Replacements in a minibinder against a Clostridium recombinase

Target, a resolvase/invertase-type recombinase catalytic domain-containing protein: MQIKEKVKGKDLAIYLRKERLNEDLINNGVGRLGWLKFEVESATPINEIYIDEVNETKDLDMMINNIIRANIEVLLIWSIEDIETNKLFELIQACINSDTRIVSFCEADCFIENIKNYVRYYTKKLSNR

Starting binder, 63 residues: MSEEEKKEEKAKGRKRIKELKEVEKELVEEQEEDSKVTEEIIENVRNFFKNIIQSIKRKIKKL

This is the structural model for those sequences.
């Protein structure tokens, strides 16, 4: 299934974190953000774009809060490696609790669903939020 | 990809694995102090990190 089919008609957010200080995410359509936009532009308006600089998590935190508030139906990322390591478990919890689908350019759906399943049981047992 | 780029990607992967192990350790220790936490819950936390670490190791091996 293509990325555009996974996001069609959904409230979409994109998250990226720069890999280098000078990374050009647009780069005439061939940077990572340019690619993601190209993949989905015919399927749904991009509702929100969250971008962090190298070693920062400000936009990640804002995005997690919006996911918790159920404002985002699909989260599109380049790779789970963009997610700050100490916030990855929390992000997955938020997505499970709010029924937010995670779609990755780099990781297959079955991998994403597999790691979500380990968090799903944790979340249900320890929290009703 | 150049050999220099491959070295950088491997180093990034190894750093992230180290970070994941540290985050797992802290999370498991926090959970073990909570009397409501069972061995099943701890096992699921460990498996979450294990699967991500294995994925990174496979990427490094292919470089």
């Amino acid at each position: 299934m293509q990325i555009k089919e996974k996001v069609k008609g959904k409230d979409l957010a994109i998250y990226l974190r720069k890999e280098r200080l000078n990374e050009d995410l647009i780069n005439n359509g061939v940077g990572r953000l340019g690619w993601l936009k190209f993949e989905v532009e015919s399927a749904t308006p991009i509702n929100e774009i969250y971008i962090d600089e190298v070693n920062e998590t400000k936009d990640l935190d804002m995005m997690i809060n919006n996911i918790i508030r159920a404002n985002i139906e699909v989260l599109l990322i380049w790779s789970i490696e963009d997610i700050e390591t100490n916030k990855l478990f929390e992000l997955i919890q938020a997505c499970i609790n709010s029924d937010t689908r995670i779609v990755s350019f780099c990781e297959a759906d079955c991998f994403i669903e597999n790691i979500k399943n380990y968090v799903r049981y944790y979340t249900k047992k320890l929290s009703n939020r | 990809m150049s050999e220099e780029e491959k070295k950088e990607e491997k180093a990034k992967g190894r750093k992230r694995i180290k970070e994941l192990k540290e985050v797992e350790k802290e999370l498991v220790e926090e959970q073990e102090e909570d009397s409501k936490v069972t061995e099943e819950i701890i096992e699921n936390v460990r498996n979450f990190f294990k699967n991500i670490i294995q994925s990174i190791k496979r990427k490094i091996k292919k470089l």

The site was mostly helical. On the target, Ile80, Leu88, Phe89, Ile92, Phe111, Ile115 and Val119 formed a nonpolar patch. Glu81, Thr85 and Glu107 lay toward one end, and Tyr118, Tyr121, Tyr122 and Lys125 toward the other. The binder presented two helices joined by a loop, and every replacement below was made in the binder. All structures and outcomes were computed, and none was measured in a laboratory.

Design 1. Gly13Lys + Glu32Lys changed two first-helix residues that had no steady contact with the target. The pair was computed to be favorable, and this design became the parent sequence. Lys13 formed a salt bridge with target Glu81, while Lys32 made no lasting contact. The new charge pair was the likeliest source of the gain, although it was not tested alone.

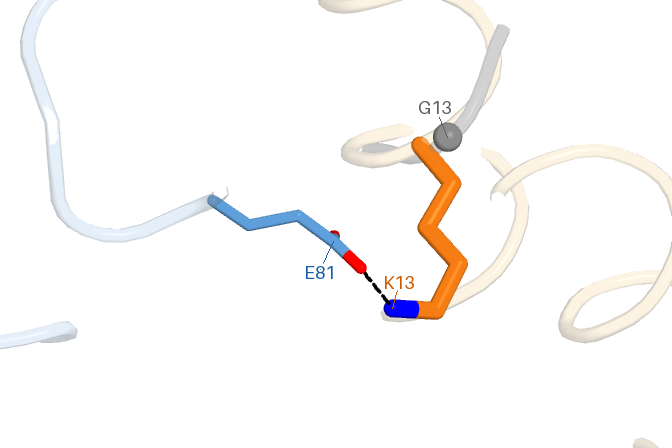
Gly13Lys beside target Glu81, with the old side chain gray, the new one orange and target residues blue. The close-ups each come from a single predicted structure, whose polar contacts are dashed; some don't hold up in repeat predictions, and the text doesn't count them.

Design 2. Lys12Arg + Ile56Asn altered a first-helix lysine that grazed target Glu19 and a second-helix isoleucine that lay against target Glu81. Predicted affinity fell sharply, and the parent sequence was kept. No reliable placement of the binder emerged. Arginine preserved the charge, so suspicion fell more on asparagine, which is polar and a poorer helix former than isoleucine.

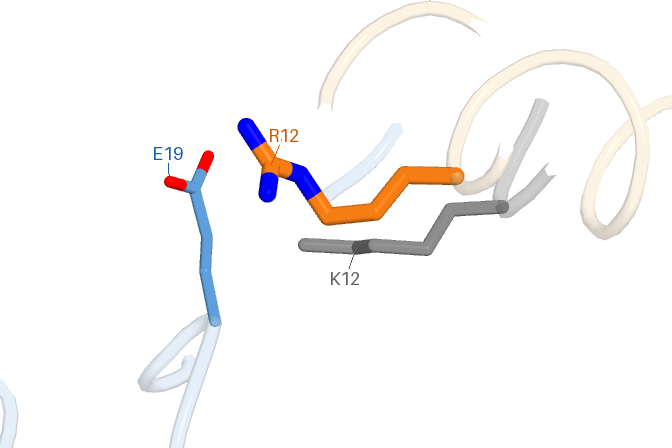
Lys12Arg near target Glu19.

Design 3. Ile41Ser + Asn47Gln changed the second helix, where Ile41 rested on target Tyr122 and Lys125, and Asn47 on target Tyr118. The combination was predicted to be very damaging and was dropped. The binding arrangement became uncertain. A serine hydroxyl may have suited the aromatic ring and lysine stem poorly, though the longer glutamine could also have contributed.

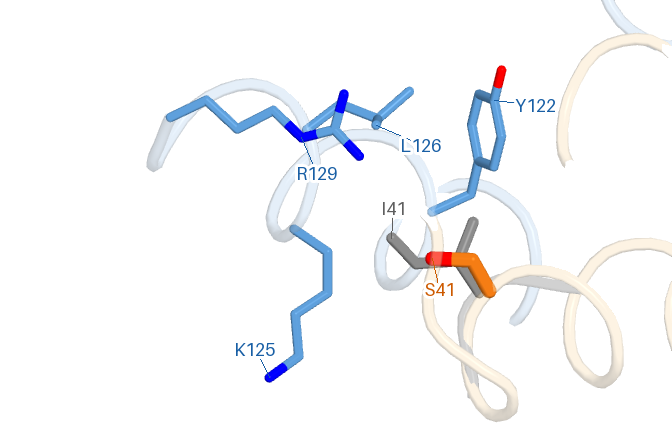
Ile41Ser laid onto the parent's pose, with target Tyr122, Lys125, Leu126 and Arg129.

Design 4. Glu40Tyr + Phe48Glu + Lys59Leu spanned the second helix. Glu40 had hydrogen-bonded to target Tyr121, Phe48 had nestled among target Leu88, Phe89, Ile92, Ile115 and Val119, and Lys59 had formed salt bridges with target Glu81 and Glu107. The design was far inferior by the score and was discarded. It had no dependable bound structure. Burying a carboxylate in the nonpolar patch was probably costly, as was removing the positive charge beside the target glutamates.

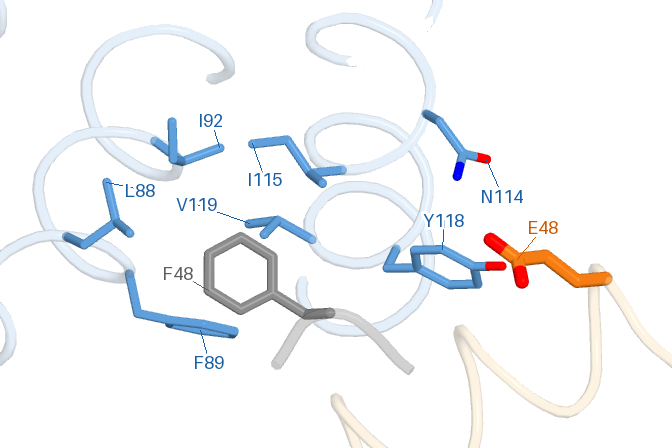
Phe48Glu laid onto the parent's pose, with target Leu88, Phe89, Ile92, Ile115 and Val119.

Design 5. Val37Thr + Asn44Leu replaced a loop valine with no steady target contact and a second-helix asparagine lying against target Tyr118 and Tyr121. This was predicted to impair binding severely, so the parent sequence stood. Leu44 kept those contacts and added target Tyr122, and Thr37 brushed target Arg129. Elsewhere, binder Lys36 lost target Arg129 and binder Glu40 lost target Tyr121. These shifts did not clearly explain so large a decline.

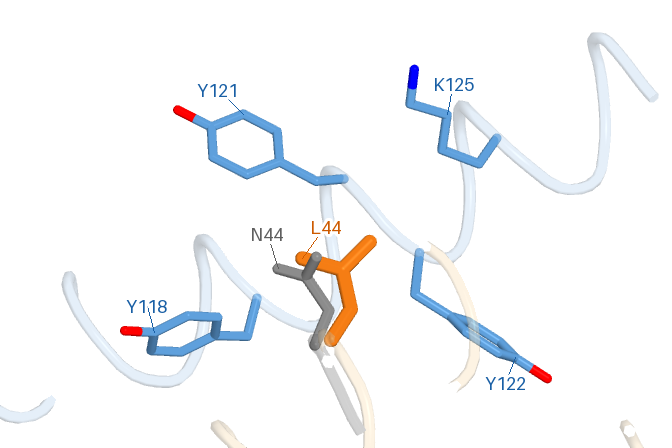
Asn44Leu among target Tyr118, Tyr121, Tyr122 and Lys125.

Design 6. Glu9Leu + Ile41Ala changed a first-helix glutamate with no steady target contact and the isoleucine resting on target Tyr122 and Lys125. Predicted affinity rose, and both replacements entered the parent sequence. Leu9 made no steady contact, while Ala41 kept the isoleucine's partners. Binder Val37 now reached target Leu126, binder Asn44 reached target Tyr122, and binder Glu40 left target Tyr121 to lie against target Lys125. Alanine, small and helix-favoring, may have let this end settle closer. Its performance also argued against lost bulk alone explaining design 3.

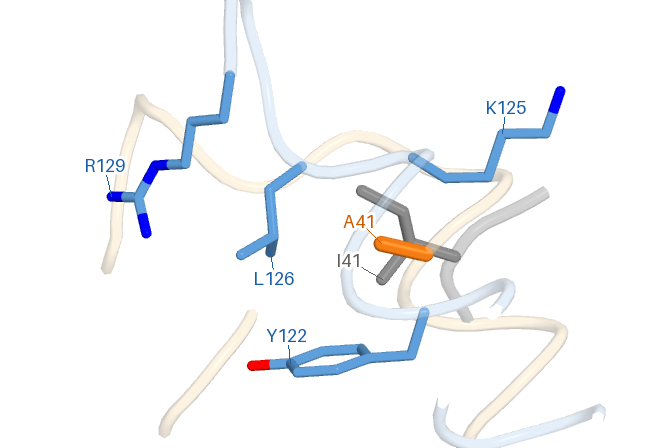
Ile41Ala with target Tyr122, Lys125, Leu126 and Arg129.

Design 7. Arg16Leu + Thr38Ser + Ile52Leu involved both helices and the loop. Arg16 had lain against target Glu81 and hydrogen-bonded to the backbone of target Ile83. Thr38 had bonded to the backbone of target Lys125, and Ile52 had contacted target Ile80, Leu88 and Ile115. The set was computed to be highly unfavorable and was rejected. The binder could not be placed with confidence. Leucine's side chain cannot donate hydrogen bonds, making position 16 a plausible cause, but the subtler replacements were not excluded.

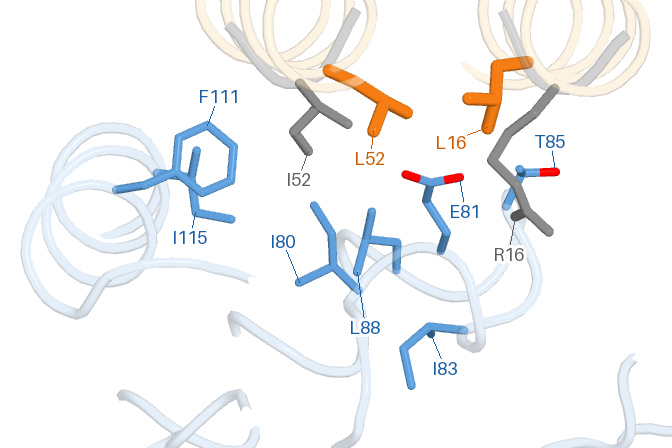
Arg16Leu and Ile52Leu laid onto the parent's pose, with target Ile80, Glu81, Ile83, Leu88 and Ile115.

Design 8. Glu33Lys + Asn44Asp + Ile56Leu changed a first-helix glutamate without a steady partner, the asparagine against target Tyr118, Tyr121 and Tyr122, and the isoleucine against target Glu81. Together they were predicted to be advantageous and were carried forward. Asp44 left target Tyr118 but gained a salt bridge with target Lys125 and a hydrogen bond to the backbone of target Tyr122. Binder Glu40 gave up its own salt bridge to that lysine. Leu56 still met target Glu81, and Lys33 had no steady partner. Aspartate may have paired better with the lysine, a pairing unavailable to the leucine of design 5, but its share of the gain was not isolated.

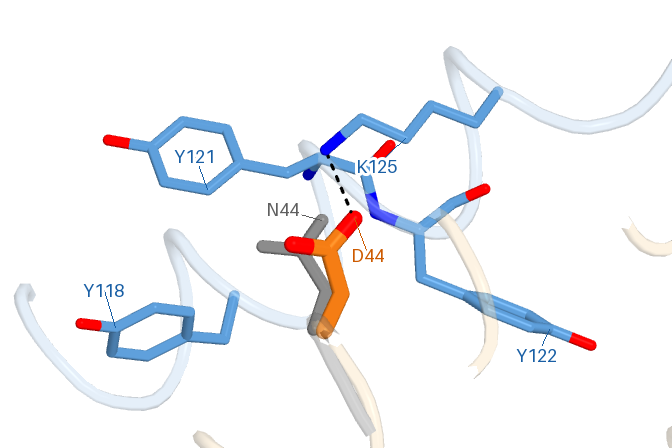
Asn44Asp among target Tyr118, Tyr121, Tyr122 and Lys125.

Design 9. Asn51Arg + Ser55Asp + Leu56Asp placed charges along the second helix. Asn51 had hydrogen-bonded to target Asn114, Ser55 had rested on target Phe111, and Leu56 on target Glu81. Predicted affinity fell steeply, leaving the parent sequence unchanged. No trustworthy complex was obtained. The aspartates probably suited neither the aromatic ring nor the nearby negative charge, and arginine may have been too long for the asparagine's hydrogen bond.

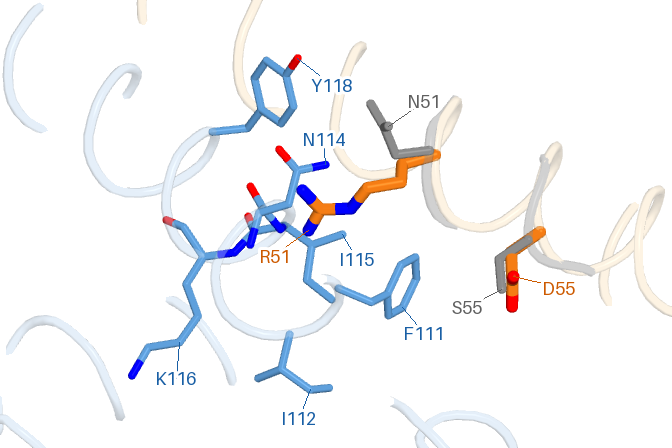
Asn51Arg and Ser55Asp laid onto the parent's pose, with target Phe111, Asn114, Ile115 and Tyr118.

Design 10. Lys36Arg + Thr38Val + Ile52Met altered loop residues that lightly touched target Leu126 and Lys125, respectively, and the isoleucine against target Ile80, Leu88 and Ile115. By the score the design was much inferior, and it was set aside. Its position on the target was unresolved. Both this design and design 7 changed positions 38 and 52, so either the loop's threonine or the branched shape of isoleucine may have mattered.

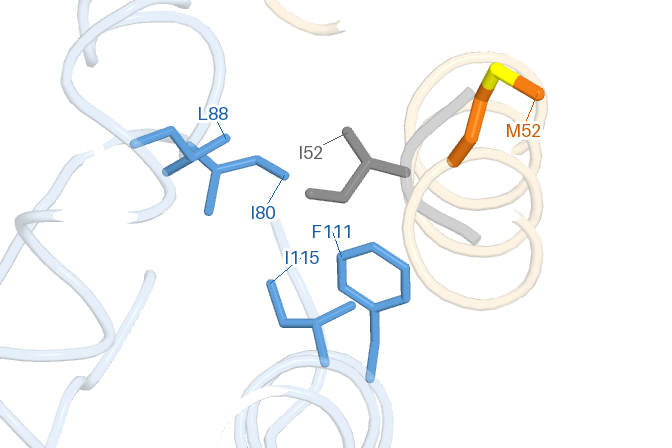
Ile52Met laid onto the parent's pose, with target Ile80, Leu88, Phe111 and Ile115.

Design 11. Leu20Trp + Asn51Leu replaced a first-helix leucine resting on target Thr85 and the asparagine bonded to target Asn114. The pair was predicted to be strongly damaging and was not retained. Trp20 contacted target Thr85 and Leu88, while Leu51 lay against target Asn114, Ile115 and Tyr118 without the hydrogen bond. Binder Arg16 lost its bond to the backbone of target Ile80, and both it and binder Glu19 lost contact with target Thr85. The bulky tryptophan may have pushed the first helix aside, and the added nonpolar contact evidently did not compensate.

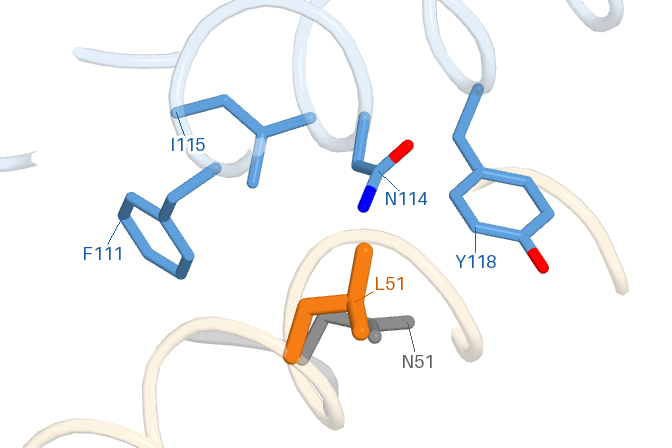
Asn51Leu with target Phe111, Asn114, Ile115 and Tyr118.

Design 12. Arg16Tyr + Asn47Leu + Lys59Arg changed the arginine now bonded to the backbone of target Ile80, Glu81 and Ile83, the asparagine on target Tyr118, and the lysine paired with target Glu81 and Glu107. The outcome was computed to be very unfavorable, and the parent sequence remained. The bound arrangement was unreliable. Position 59 kept its charge, whereas tyrosine probably could not reproduce arginine's fan of backbone hydrogen bonds.

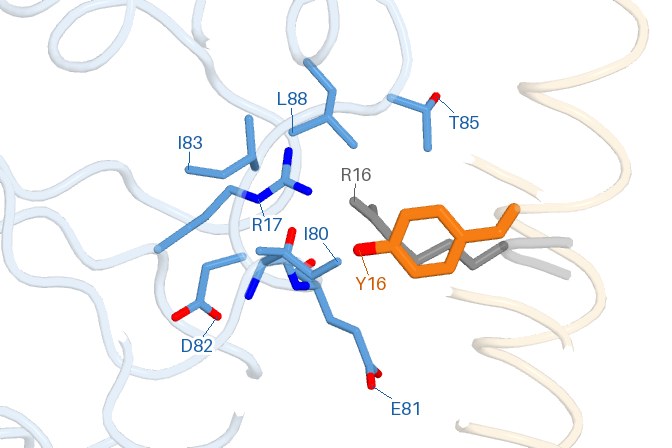
Arg16Tyr laid onto the parent's pose, with target Arg17, Ile80, Glu81, Ile83 and Thr85.

Design 13. Glu19Asn + Thr38Leu + Phe48Glu replaced a first-helix glutamate against target Thr85, the loop threonine grazing target Lys125, and the phenylalanine in the nonpolar patch. These were predicted to impair binding greatly and were discarded. No convincing complex formed in the prediction. As in design 4, a charge at position 48 was the leading suspect, though again it had company.

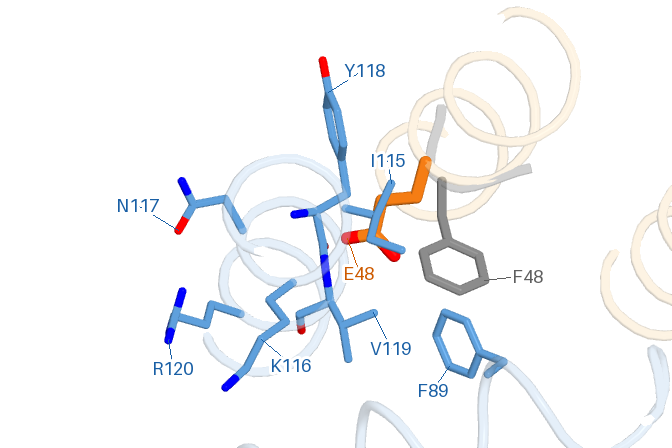
Phe48Glu laid onto the parent's pose, with target Phe89, Ile115, Tyr118 and Val119.

Design 14. Lys13Tyr + Glu19Arg + Glu40Lys changed the lysine paired with target Glu81 and the glutamates against target Thr85 and Lys125, respectively. A large fall in predicted affinity followed, and the parent sequence was kept. The binder's placement was doubtful. Tyrosine could not preserve the salt bridge, and Lys40 may have been repelled by target Lys125.

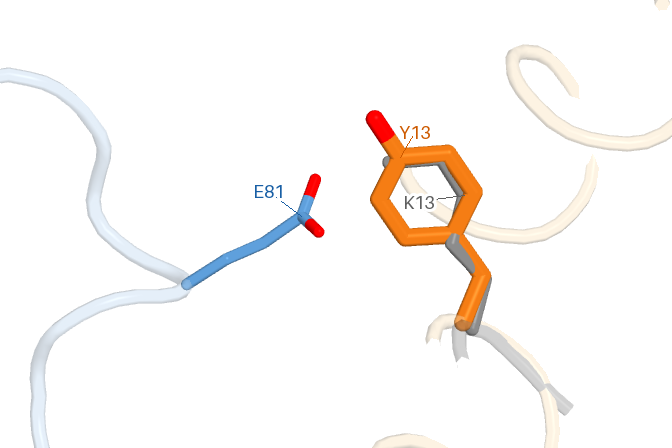
Lys13Tyr laid onto the parent's pose, beside target Glu81.

Design 15. Phe48Ser + Phe49Tyr altered neighboring second-helix rings, the first seated in the nonpolar patch and the second against target Phe89. The design was far inferior by the score and went no further. It yielded no credible bound structure. Serine probably left the patch unfilled, suggesting that position 48 needed nonpolar bulk and not merely neutrality. The added hydroxyl at position 49 may also have hurt.

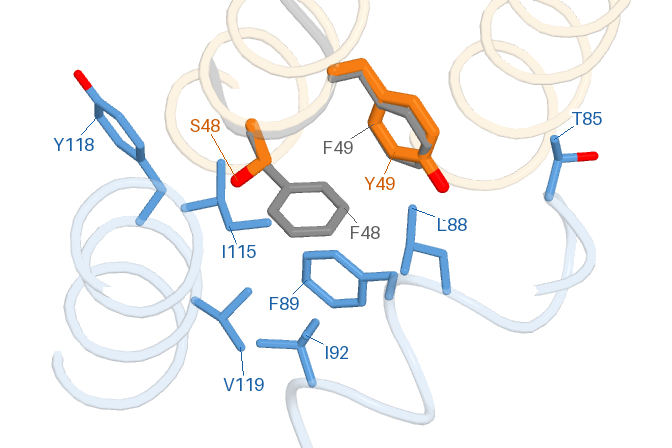
Phe48Ser and Phe49Tyr laid onto the parent's pose, with target Leu88, Phe89, Ile92, Ile115 and Val119.

Design 16. Arg16Asn + Val45Phe replaced the backbone-binding arginine and a second-helix valine lying against target Phe89 and Tyr122. The pair was computed to be severely unfavorable and was dropped. The prediction left the binder's position uncertain. Asparagine can donate hydrogen bonds but probably lacked the reach, while phenylalanine may have crowded the target's aromatic rings.

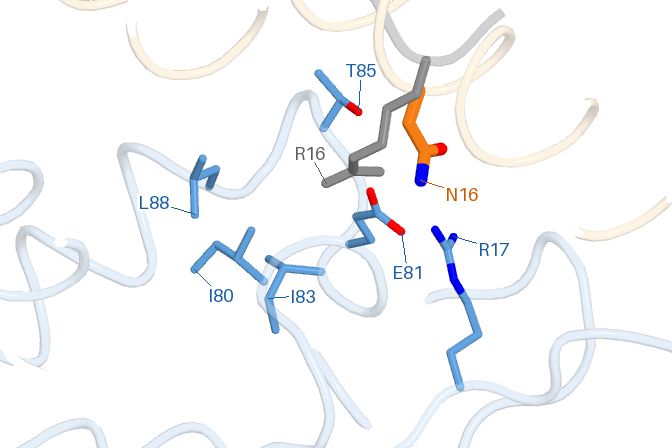
Arg16Asn with target Arg17, Ile80, Glu81, Ile83 and Thr85.

Design 17. Gln31Leu + Leu56Ile changed a first-helix glutamine that lay against and hydrogen-bonded to target Tyr122, and the leucine against target Glu81. Predicted affinity fell, though less drastically, and the parent sequence was retained. Both new residues kept their partners, but the hydrogen bond disappeared and binder Phe49 lost target Phe89. The missing bond was a plausible cause, although the return to isoleucine may have undone part of the gain in design 8.

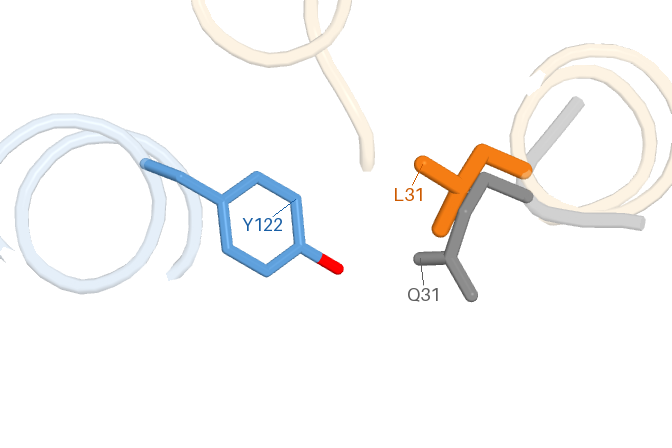
Gln31Leu beside target Tyr122.

Design 8 was the best overall, far superior to the start by the score and with a confidently predicted interface. It carried Glu9Leu + Gly13Lys + Glu32Lys + Glu33Lys + Ile41Ala + Asn44Asp + Ile56Leu.

Final sequence: MSEEEKKELKAKKRKRIKELKEVEKELVEEQKKDSKVTEEAIEDVRNFFKNIIQSLKRKIKKL

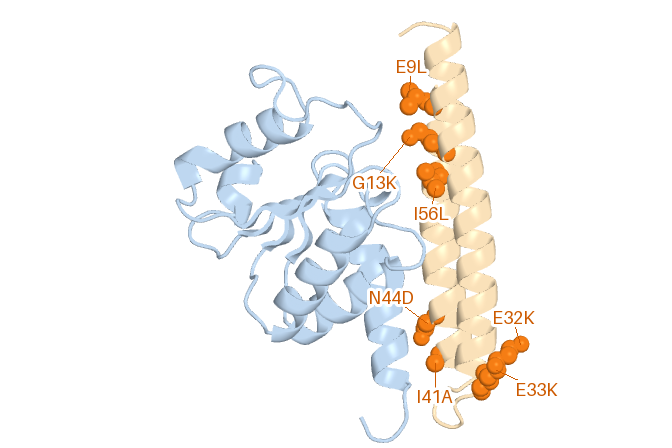
The final complex, with the target pale blue, the binder pale orange and side chains differing from the start as orange spheres.

Because replacements always came in groups, the preferences at single positions remained inferences. The predictions favored a nonpolar binder core on the target's nonpolar patch: a large ring at Phe48, supported by Val45, Phe49 and Ile52. At the acidic end they favored binder Lys13 and Lys59 for salt bridges to target Glu81, a long hydrogen-bond donor at binder Arg16 for the nearby target backbone, and nonpolar Leu56. At the other end they favored small, nonpolar Ala41 and acidic Asp44 on the binder, facing target Tyr122 and Lys125. Binder Gln31 and Asn51 supplied amides for hydrogen bonds to target Tyr122 and Asn114.

The predictions disfavored designs with a charged or small polar residue at binder position 48, or without the arginine at 16 or the loop threonine at 38. They also weighed against aromatic bulk at 20 or 45, like charges facing target Glu81 or Lys125, and trading the binder's hydrogen-bonding amides for leucine.